The binder covered a broad surface of Rpo4, an RNA polymerase subunit from Thermoprotei, comprising the N-terminal strand and neighbouring helical faces rich in aliphatic and aromatic side chains. The 63-residue minibinder consisted of a helix, a pair of strands and a second helix.

Target sequence: MVKILNERYLTLAEVREILEKKEREGELSDIEQITLDYVKKFSKVKAIEAAKLVEKLVNEYGIDKEIAIQVVNIMPGSLEELRSILSTSRKFVSTEEAESILNLLKEFSEEKR

Starting binder sequence: MSKEEKKRLRFLLEKLASQIITNYIRLREYEDEDGKVKKRPYFKKGYKKLIKAVQKALEELDK

The predicted pose of the binder on its target:
Amino acid sequence: MVKILNERYLTLAEVREILEKKEREGELSDIEQITLDYVKKFSKVKAIEAAKLVEKLVNEYGIDKEIAIQVVNIMPGSLEELRSILSTSRKFVSTEEAESILNLLKEFSEEKR
Amino acid sequence: MSKEEKKRLRFLLEKLASQIITNYIRLREYEDEDGKVKKRPYFKKGYKKLIKAVQKALEELDK
Repeated sequence: MVKILNERYLTLAEVREILEKKEREGELSDIEQITLDYVKKFSKVKAIEAAKLVEKLVNEYGIDKEIAIQVVNIMPGSLEELRSILSTSRKFVSTEEAESILNLLKEFSEEKR
Repeated sequence: MSKEEKKRLRFLLEKLASQIITNYIRLREYEDEDGKVKKRPYFKKGYKKLIKAVQKALEELDK
């Protein structure tokens, strides 16, 4: 009998990395292919960079991990876009903090854009 | 639809897809029959219908 030991959230970049590896090793199911098609088009950073960004948002800015994953999945380019993603957060994020977050994202995205 | 309206709608659809993927896909660690730990993506029920709907909306937007 299979026993589940642990579950964790994934960024789009991680989903992409996992499915690209599976594609190289064999065939993807229909749902896996649909998912890979999306994440290839929309992931903005590599999986290792995405993980570093999520960690920074959680540890340095106190943002909930689920919301931090959304920020990194989207890589918002404006204060308006970032505020839209943060709107479900229970933590208040000042304009200064929000602008600091945007600058952090730009640092990670410049070589990928 | 204007350029700005399309950009705003695309952003909203990207947010929705990101939420669907984040909430419906997990990396599960499990122990197989030999006692070895394996890692596999797990797709929660309902994911396929939701992600297809968002993909269709994005395709219509880009026409």

The first binder helix lay against target Y38, F42, Q70, N73, I74 and I85. The first binder strand paired with the target backbone between K3 and R8, while the second strand and second helix together covered target I31, I34 and T35. All structures, and all gains, losses and neutral effects described here, were estimated by computation and not measured. Each design was compared with the parent sequence, the best one up to that point, and swaps always refer to binder residues.

## Design 1: L12E/Q19E

L12E/Q19E, in the first helix, was predicted to be harmless. L12 had made no consistent contact, and its replacement only grazed target S84. Q19 had formed a hydrogen bond involving backbone with target Q70, which E19 merely brushed. Neither original side chain appeared essential, and the parent sequence was kept.

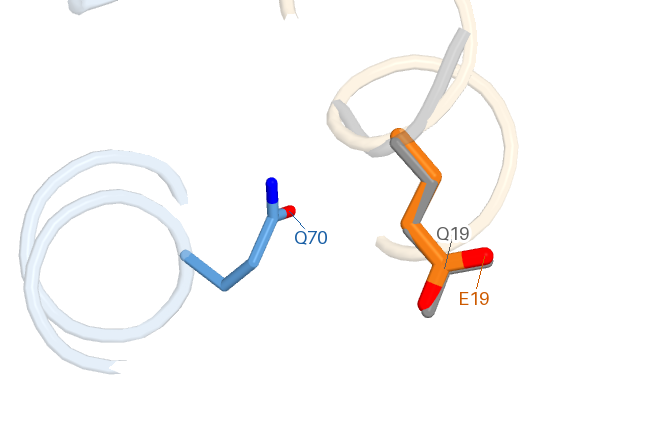
Q19E beside target Q70, with the old side chain in gray, the new one in orange and target residues in blue. Each close-up shows one of several predicted models, with close polar atoms joined by dashes; only those that persist from model to model count as bonds in the text.

## Design 2: Y47H

Y47H, in the second helix, was expected to reduce affinity. The tyrosine had rested on target I31 and T35 and hydrogen-bonded to T35, whereas histidine retained only I31. The smaller, more polar ring was probably a poorer cover for this largely nonpolar patch, and the swap was dropped.

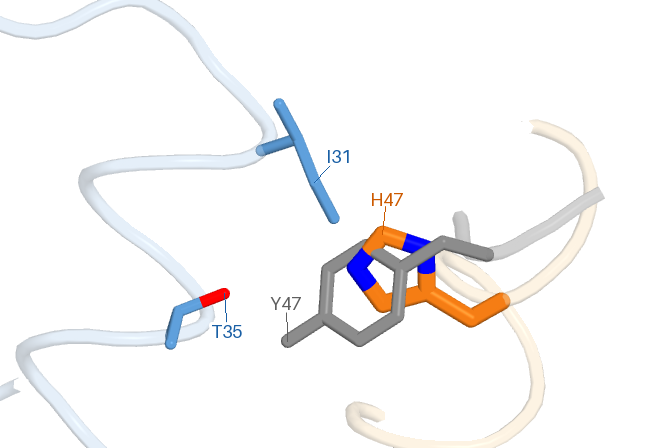
Y47H with target I31 and T35.

## Design 3: E31I

E31I left predicted binding about the same. At the end of the first strand, both residues hydrogen-bonded to target K3 through the main chain, an interaction that needs no particular side chain. Isoleucine added contact with target L5, while a distant salt bridge from binder D62 to target K41 disappeared. The swap was not adopted.

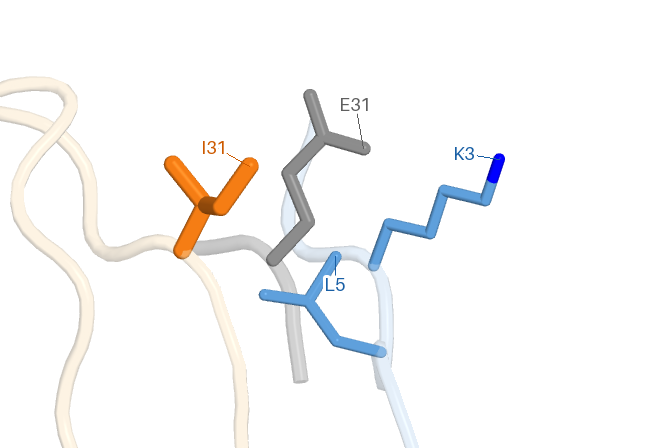
E31I with target K3 and L5.

## Design 4: E14K/Q55H

With E14K/Q55H, the modelled interface deteriorated. In the first helix, K14 still lay against target F42 but brought a positive charge close to target K44. In the second, H55 exchanged the glutamine's hydrogen bond to the target I34 backbone for contact with Y38. Charge repulsion was a plausible cause, although the swaps could not be separated, and both were discarded.

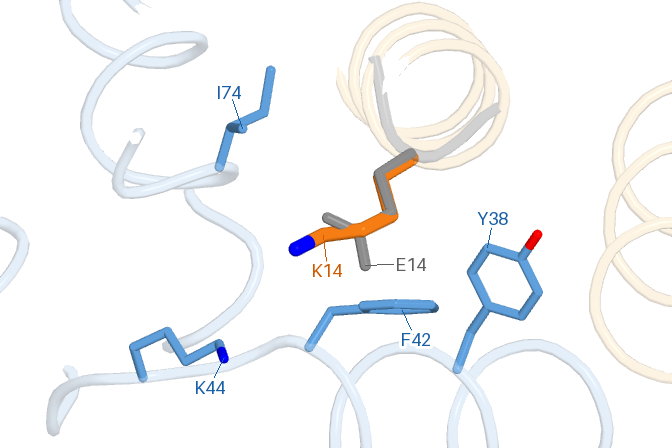
E14K with target Y38, F42, K44 and I74.

## Design 5: E31I/K52E

The predicted effect of E31I/K52E was neutral. I31 again kept the backbone bond to target K3 and reached L5. In the second helix, E52 leaned on target I34 as the lysine had, suggesting that this contact depended on the aliphatic stem more than on the charge. Binder K48 lost its salt bridge to target D30 without an evident net cost. The parent sequence was unchanged.

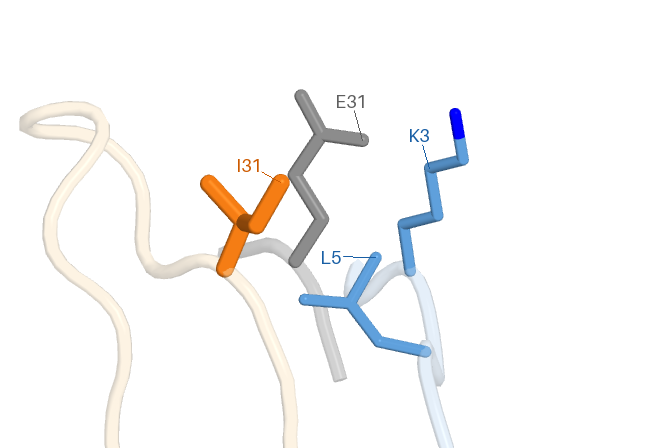
E31I, as modelled in the double swap, with target K3 and L5.

## Design 6: R26W

R26W, in the first strand, was predicted to be harmful. Arginine had lain along target E7 and Y9, but tryptophan touched only E7. A new salt bridge from binder E29 to target R8 did not make up the difference. The rigid, bulky indole may have fitted this strand surface less well than a flexible chain, and it was not retained.

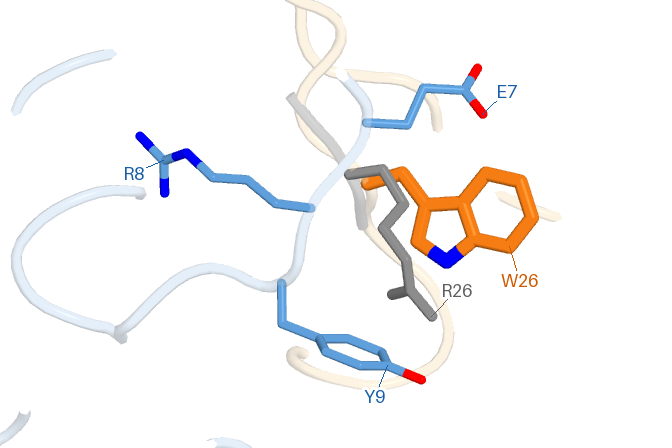
R26W with target E7, R8 and Y9.

## Design 7: E29D

E29D was expected to have little effect on affinity. The shorter acid preserved the main-chain hydrogen bonds to target L5 and N6, along with the packing against N6. This strand position therefore seemed to contribute chiefly through its backbone. E29 stayed in the parent sequence.

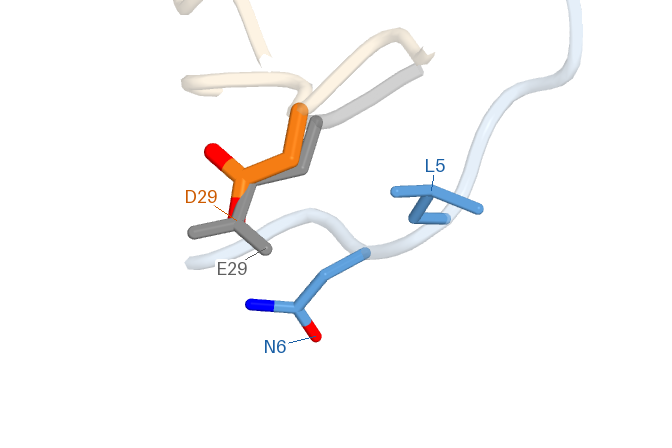
E29D with target L5 and N6.

## Design 8: F43G/D62K

F43G/D62K was predicted to bind far worse. F43, on the second strand, had covered target I31 and E32, and glycine made no lasting contact there. Near the binder's C-terminus, K62 gave up the aspartate's salt bridge to target K41 and only skimmed K41 and F42. Since that bridge had also vanished harmlessly in design 3, removal of the aromatic ring was the likelier cause, but neither swap was tested alone. Both were rejected.

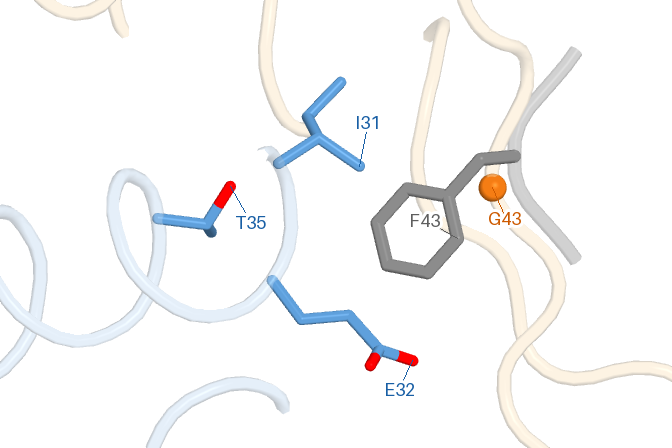
F43G with target I31, E32 and T35.

## Design 9: I21K/Y47R

I21K/Y47R was expected to reduce affinity sharply. In the parent sequence, I21 of the first helix had nestled against target L12 and Y38, and Y47 against I31 and T35. The new complex could not be modelled with confidence, so no new contacts could be assigned. Placing charges on these nonpolar patches probably carried a heavy desolvation cost, though each swap's share was unknown. Neither was kept.

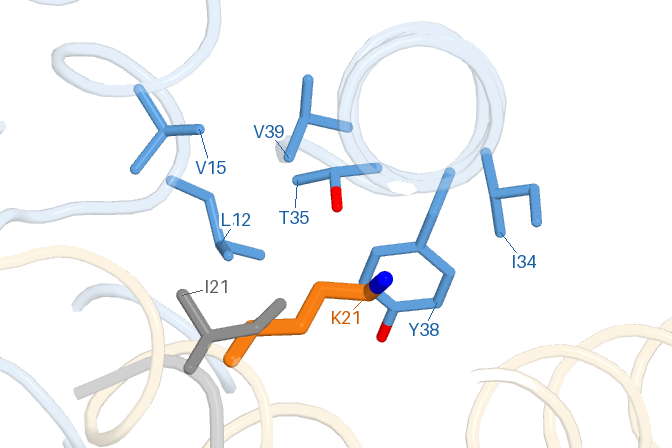
I21K with target L12, V15, I34, T35, Y38 and V39.

## Design 10: Q55N

Q55N was predicted to be harmless. The shorter amide lost the hydrogen bond to the target I34 backbone and made only glancing contact with I34 and Y38. That bond apparently contributed little, as is common when water can serve as an alternative partner. The parent sequence was retained.

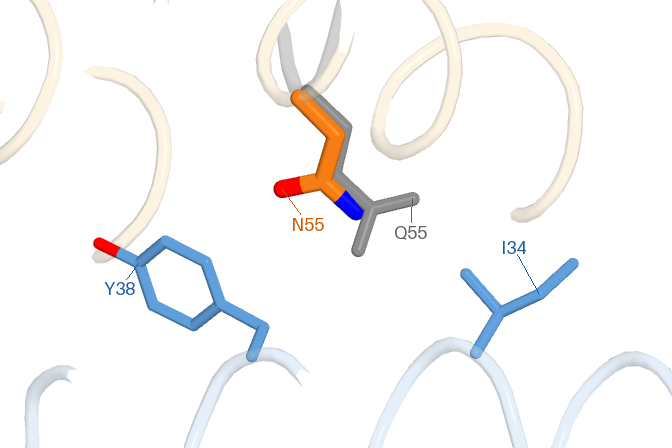
Q55N with target I34 and Y38.

## Design 11: E33K

For E33K, the predicted effect was negligible. This residue sat in the loop between the binder strands, where glutamate had just reached target M1 and lysine found no stable partner. The tolerance of a charge reversal was consistent with a peripheral position, and the swap was not carried forward.

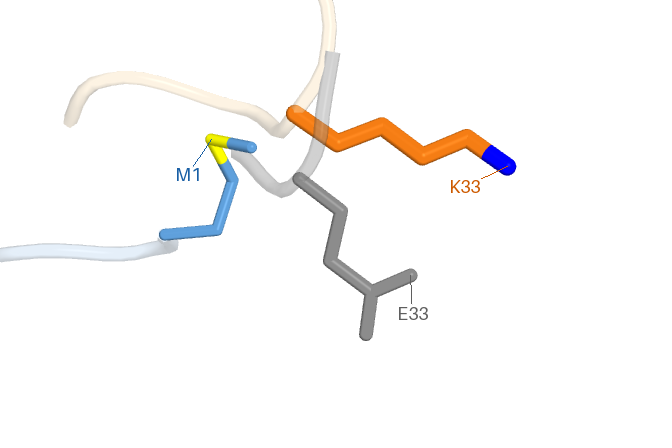
E33K near target M1.

## Design 12: R26E/Y47L

R26E/Y47L was predicted to bind about as well as the parent sequence. E26 lost target Y9 and placed its negative charge beside E7, while L47 kept target I31 but lost T35. Elsewhere, binder A17, S18 and I21 gained packing against target F42, N73 and V39, respectively, which may have offset these losses.

Y9 and T35 contacts had also been lost in designs 6 and 2, respectively, so their loss alone did not dictate the outcome. A flexible chain at 26 and a nonpolar one at 47 may have mattered more, although the pairing left this uncertain. Neither swap was adopted.

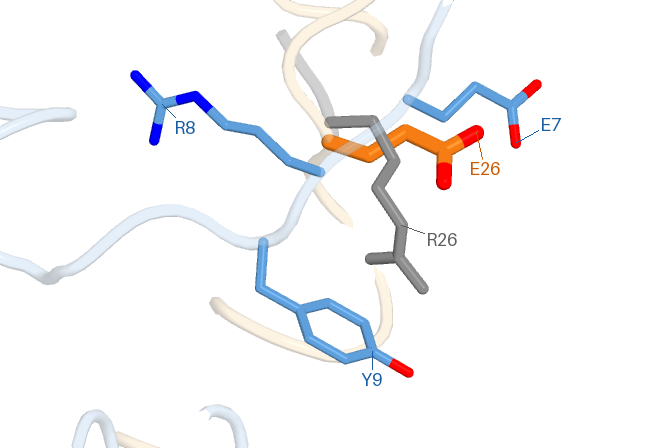
R26E with target E7, R8 and Y9.

## Design 13: Q55M

Q55M was expected to enhance affinity. Methionine gave up the hydrogen bond to the target I34 backbone and settled against the ring of Y38. Its long, flexible, nonpolar chain probably suited this surface better than the amides of glutamine and asparagine. Histidine had also reached Y38, but was more polar and had been accompanied by E14K. The Q55M design became the parent sequence.

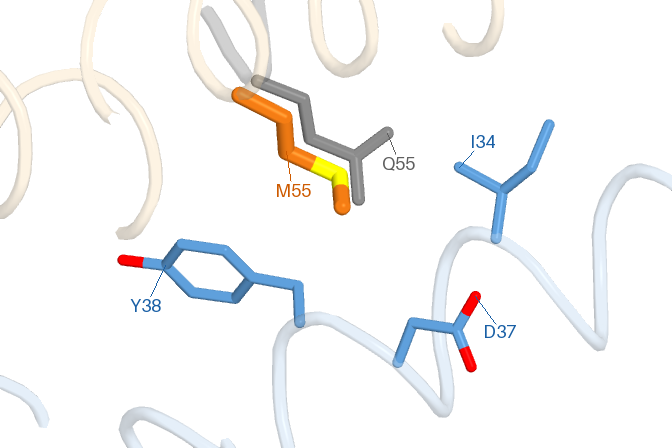
Q55M with target I34, D37 and Y38.

## Design 14: Q19M/L58K

The predicted effect of Q19M/L58K was negative. M19 preserved the backbone-mediated hydrogen bond with target Q70. In the second helix, L58 had rested on target F42, and K58 touched both F42 and Y38, while binder E14 lost its contact with F42. A charge on this aromatic patch was the more likely liability, although it was not tested separately. Both swaps were dropped.

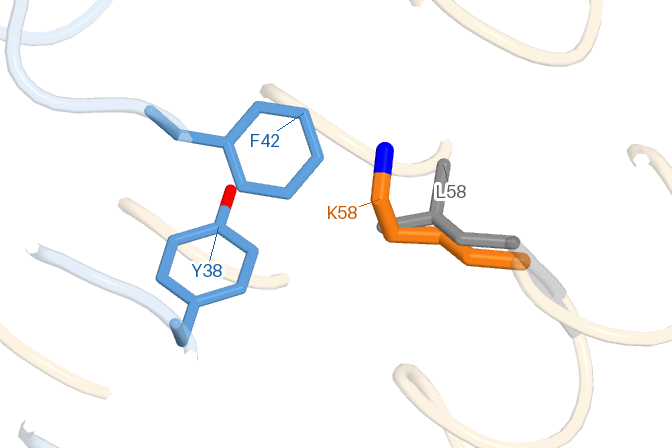
L58K with target Y38 and F42.

## Design 15: E33Q

With E33Q, the modelled interface neither improved nor deteriorated. Glutamate had lain against target M1 in the current parent sequence, and glutamine had no persistent contact. As with lysine earlier, this loop interaction seemed dispensable. The swap was not kept.

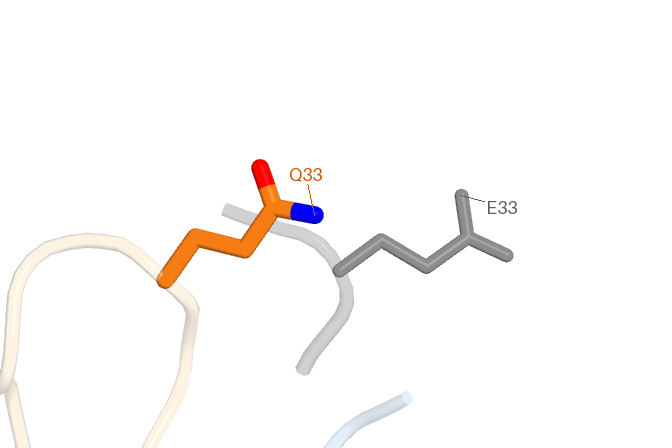
E33Q, with the old binder laid onto the new pose and no target residue close enough to be drawn.

## Design 16: E14D

E14D was predicted to bind worse. In the current parent sequence, E14 had packed against target F42 and formed a salt bridge with K44. Aspartate kept F42 and hydrogen-bonded to target Y38 but lost the bridge, presumably because it was one methylene shorter. Contacts of binder F43, Y47 and K48 with target I31, T35 and D30 were also lost. Together with design 4, this suggested that both charge and reach mattered, and E14 was retained.

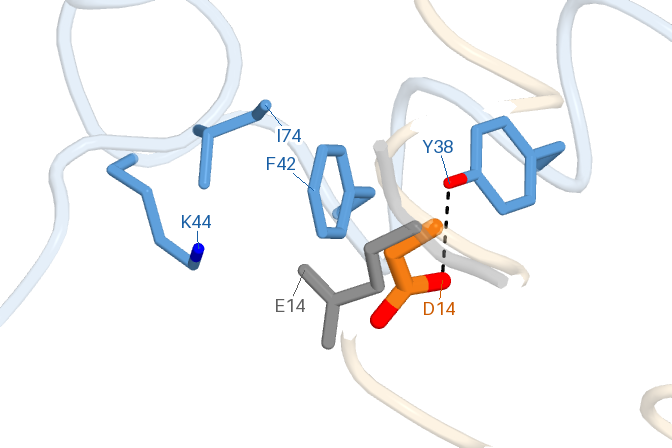
E14D with target Y38, F42, K44 and I74.

## Design 17: T22I/L27Y

With T22I/L27Y, the modelled interface improved. In the first helix, T22 had touched target Y9 and hydrogen-bonded to Q70 and N73. Isoleucine gave up those bonds and packed against Y9, I69 and Q70. In the first strand, Y27 kept the leucine's main-chain bond to target R8 and its contacts with R8 and L10, and also reached I18. Fuller nonpolar coverage probably accounted for the gain, but it could not be assigned to either swap alone. Both were carried forward.

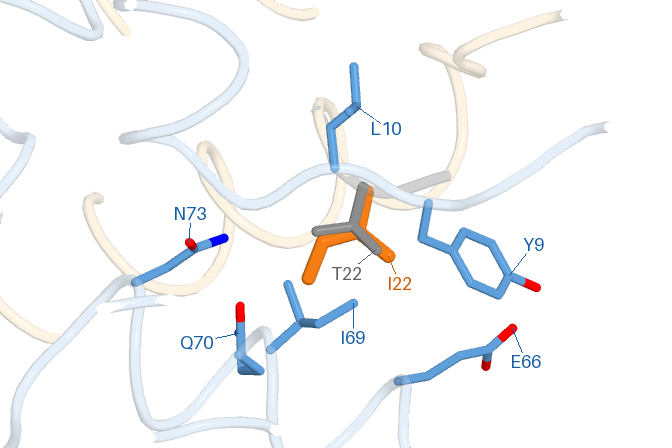
T22I with target Y9, L10, E66, I69, Q70 and N73.

## Final design and target preferences

The best design overall was T22I/L27Y/Q55M. It had a confidently modelled interface and was predicted to bind better than the starting binder.

Final binder sequence: MSKEEKKRLRFLLEKLASQIIINYIRYREYEDEDGKVKKRPYFKKGYKKLIKAVMKALEELDK

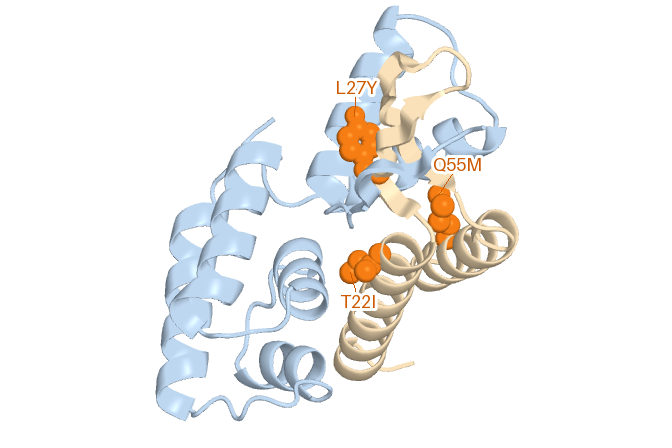
The final complex, with the target in pale blue, the binder in pale orange and side chains that differ from the start as orange spheres.

The predictions favored nonpolar coverage of the target helices alongside backbone pairing with its N-terminal strand. On the binder, this meant aliphatic I21 and L58 and flexible M55 around target Y38 and F42, aromatic F43 and Y47 over I31 and T35, and the combination of I22 near target I69 with Y27 near L10 and I18. Among polar contacts, a full-length glutamate at 14 was preferred opposite target K44. Binder F11, K15 and S18 covered the region from target Q70 to I85 but were never varied. Positions 29 and 31 kept their strand pairing with other side chains, and 12, 19, 33 and 52 tolerated the charge changes tried.

The predictions disfavored histidine at 47, tryptophan at 26 and a shortened acid at 14. With less certainty, because the swaps came in pairs, they also argued against removing the ring at 43, facing target K44 with a lysine at 14, and putting positive charges on the nonpolar contacts at 21, 47 and 58.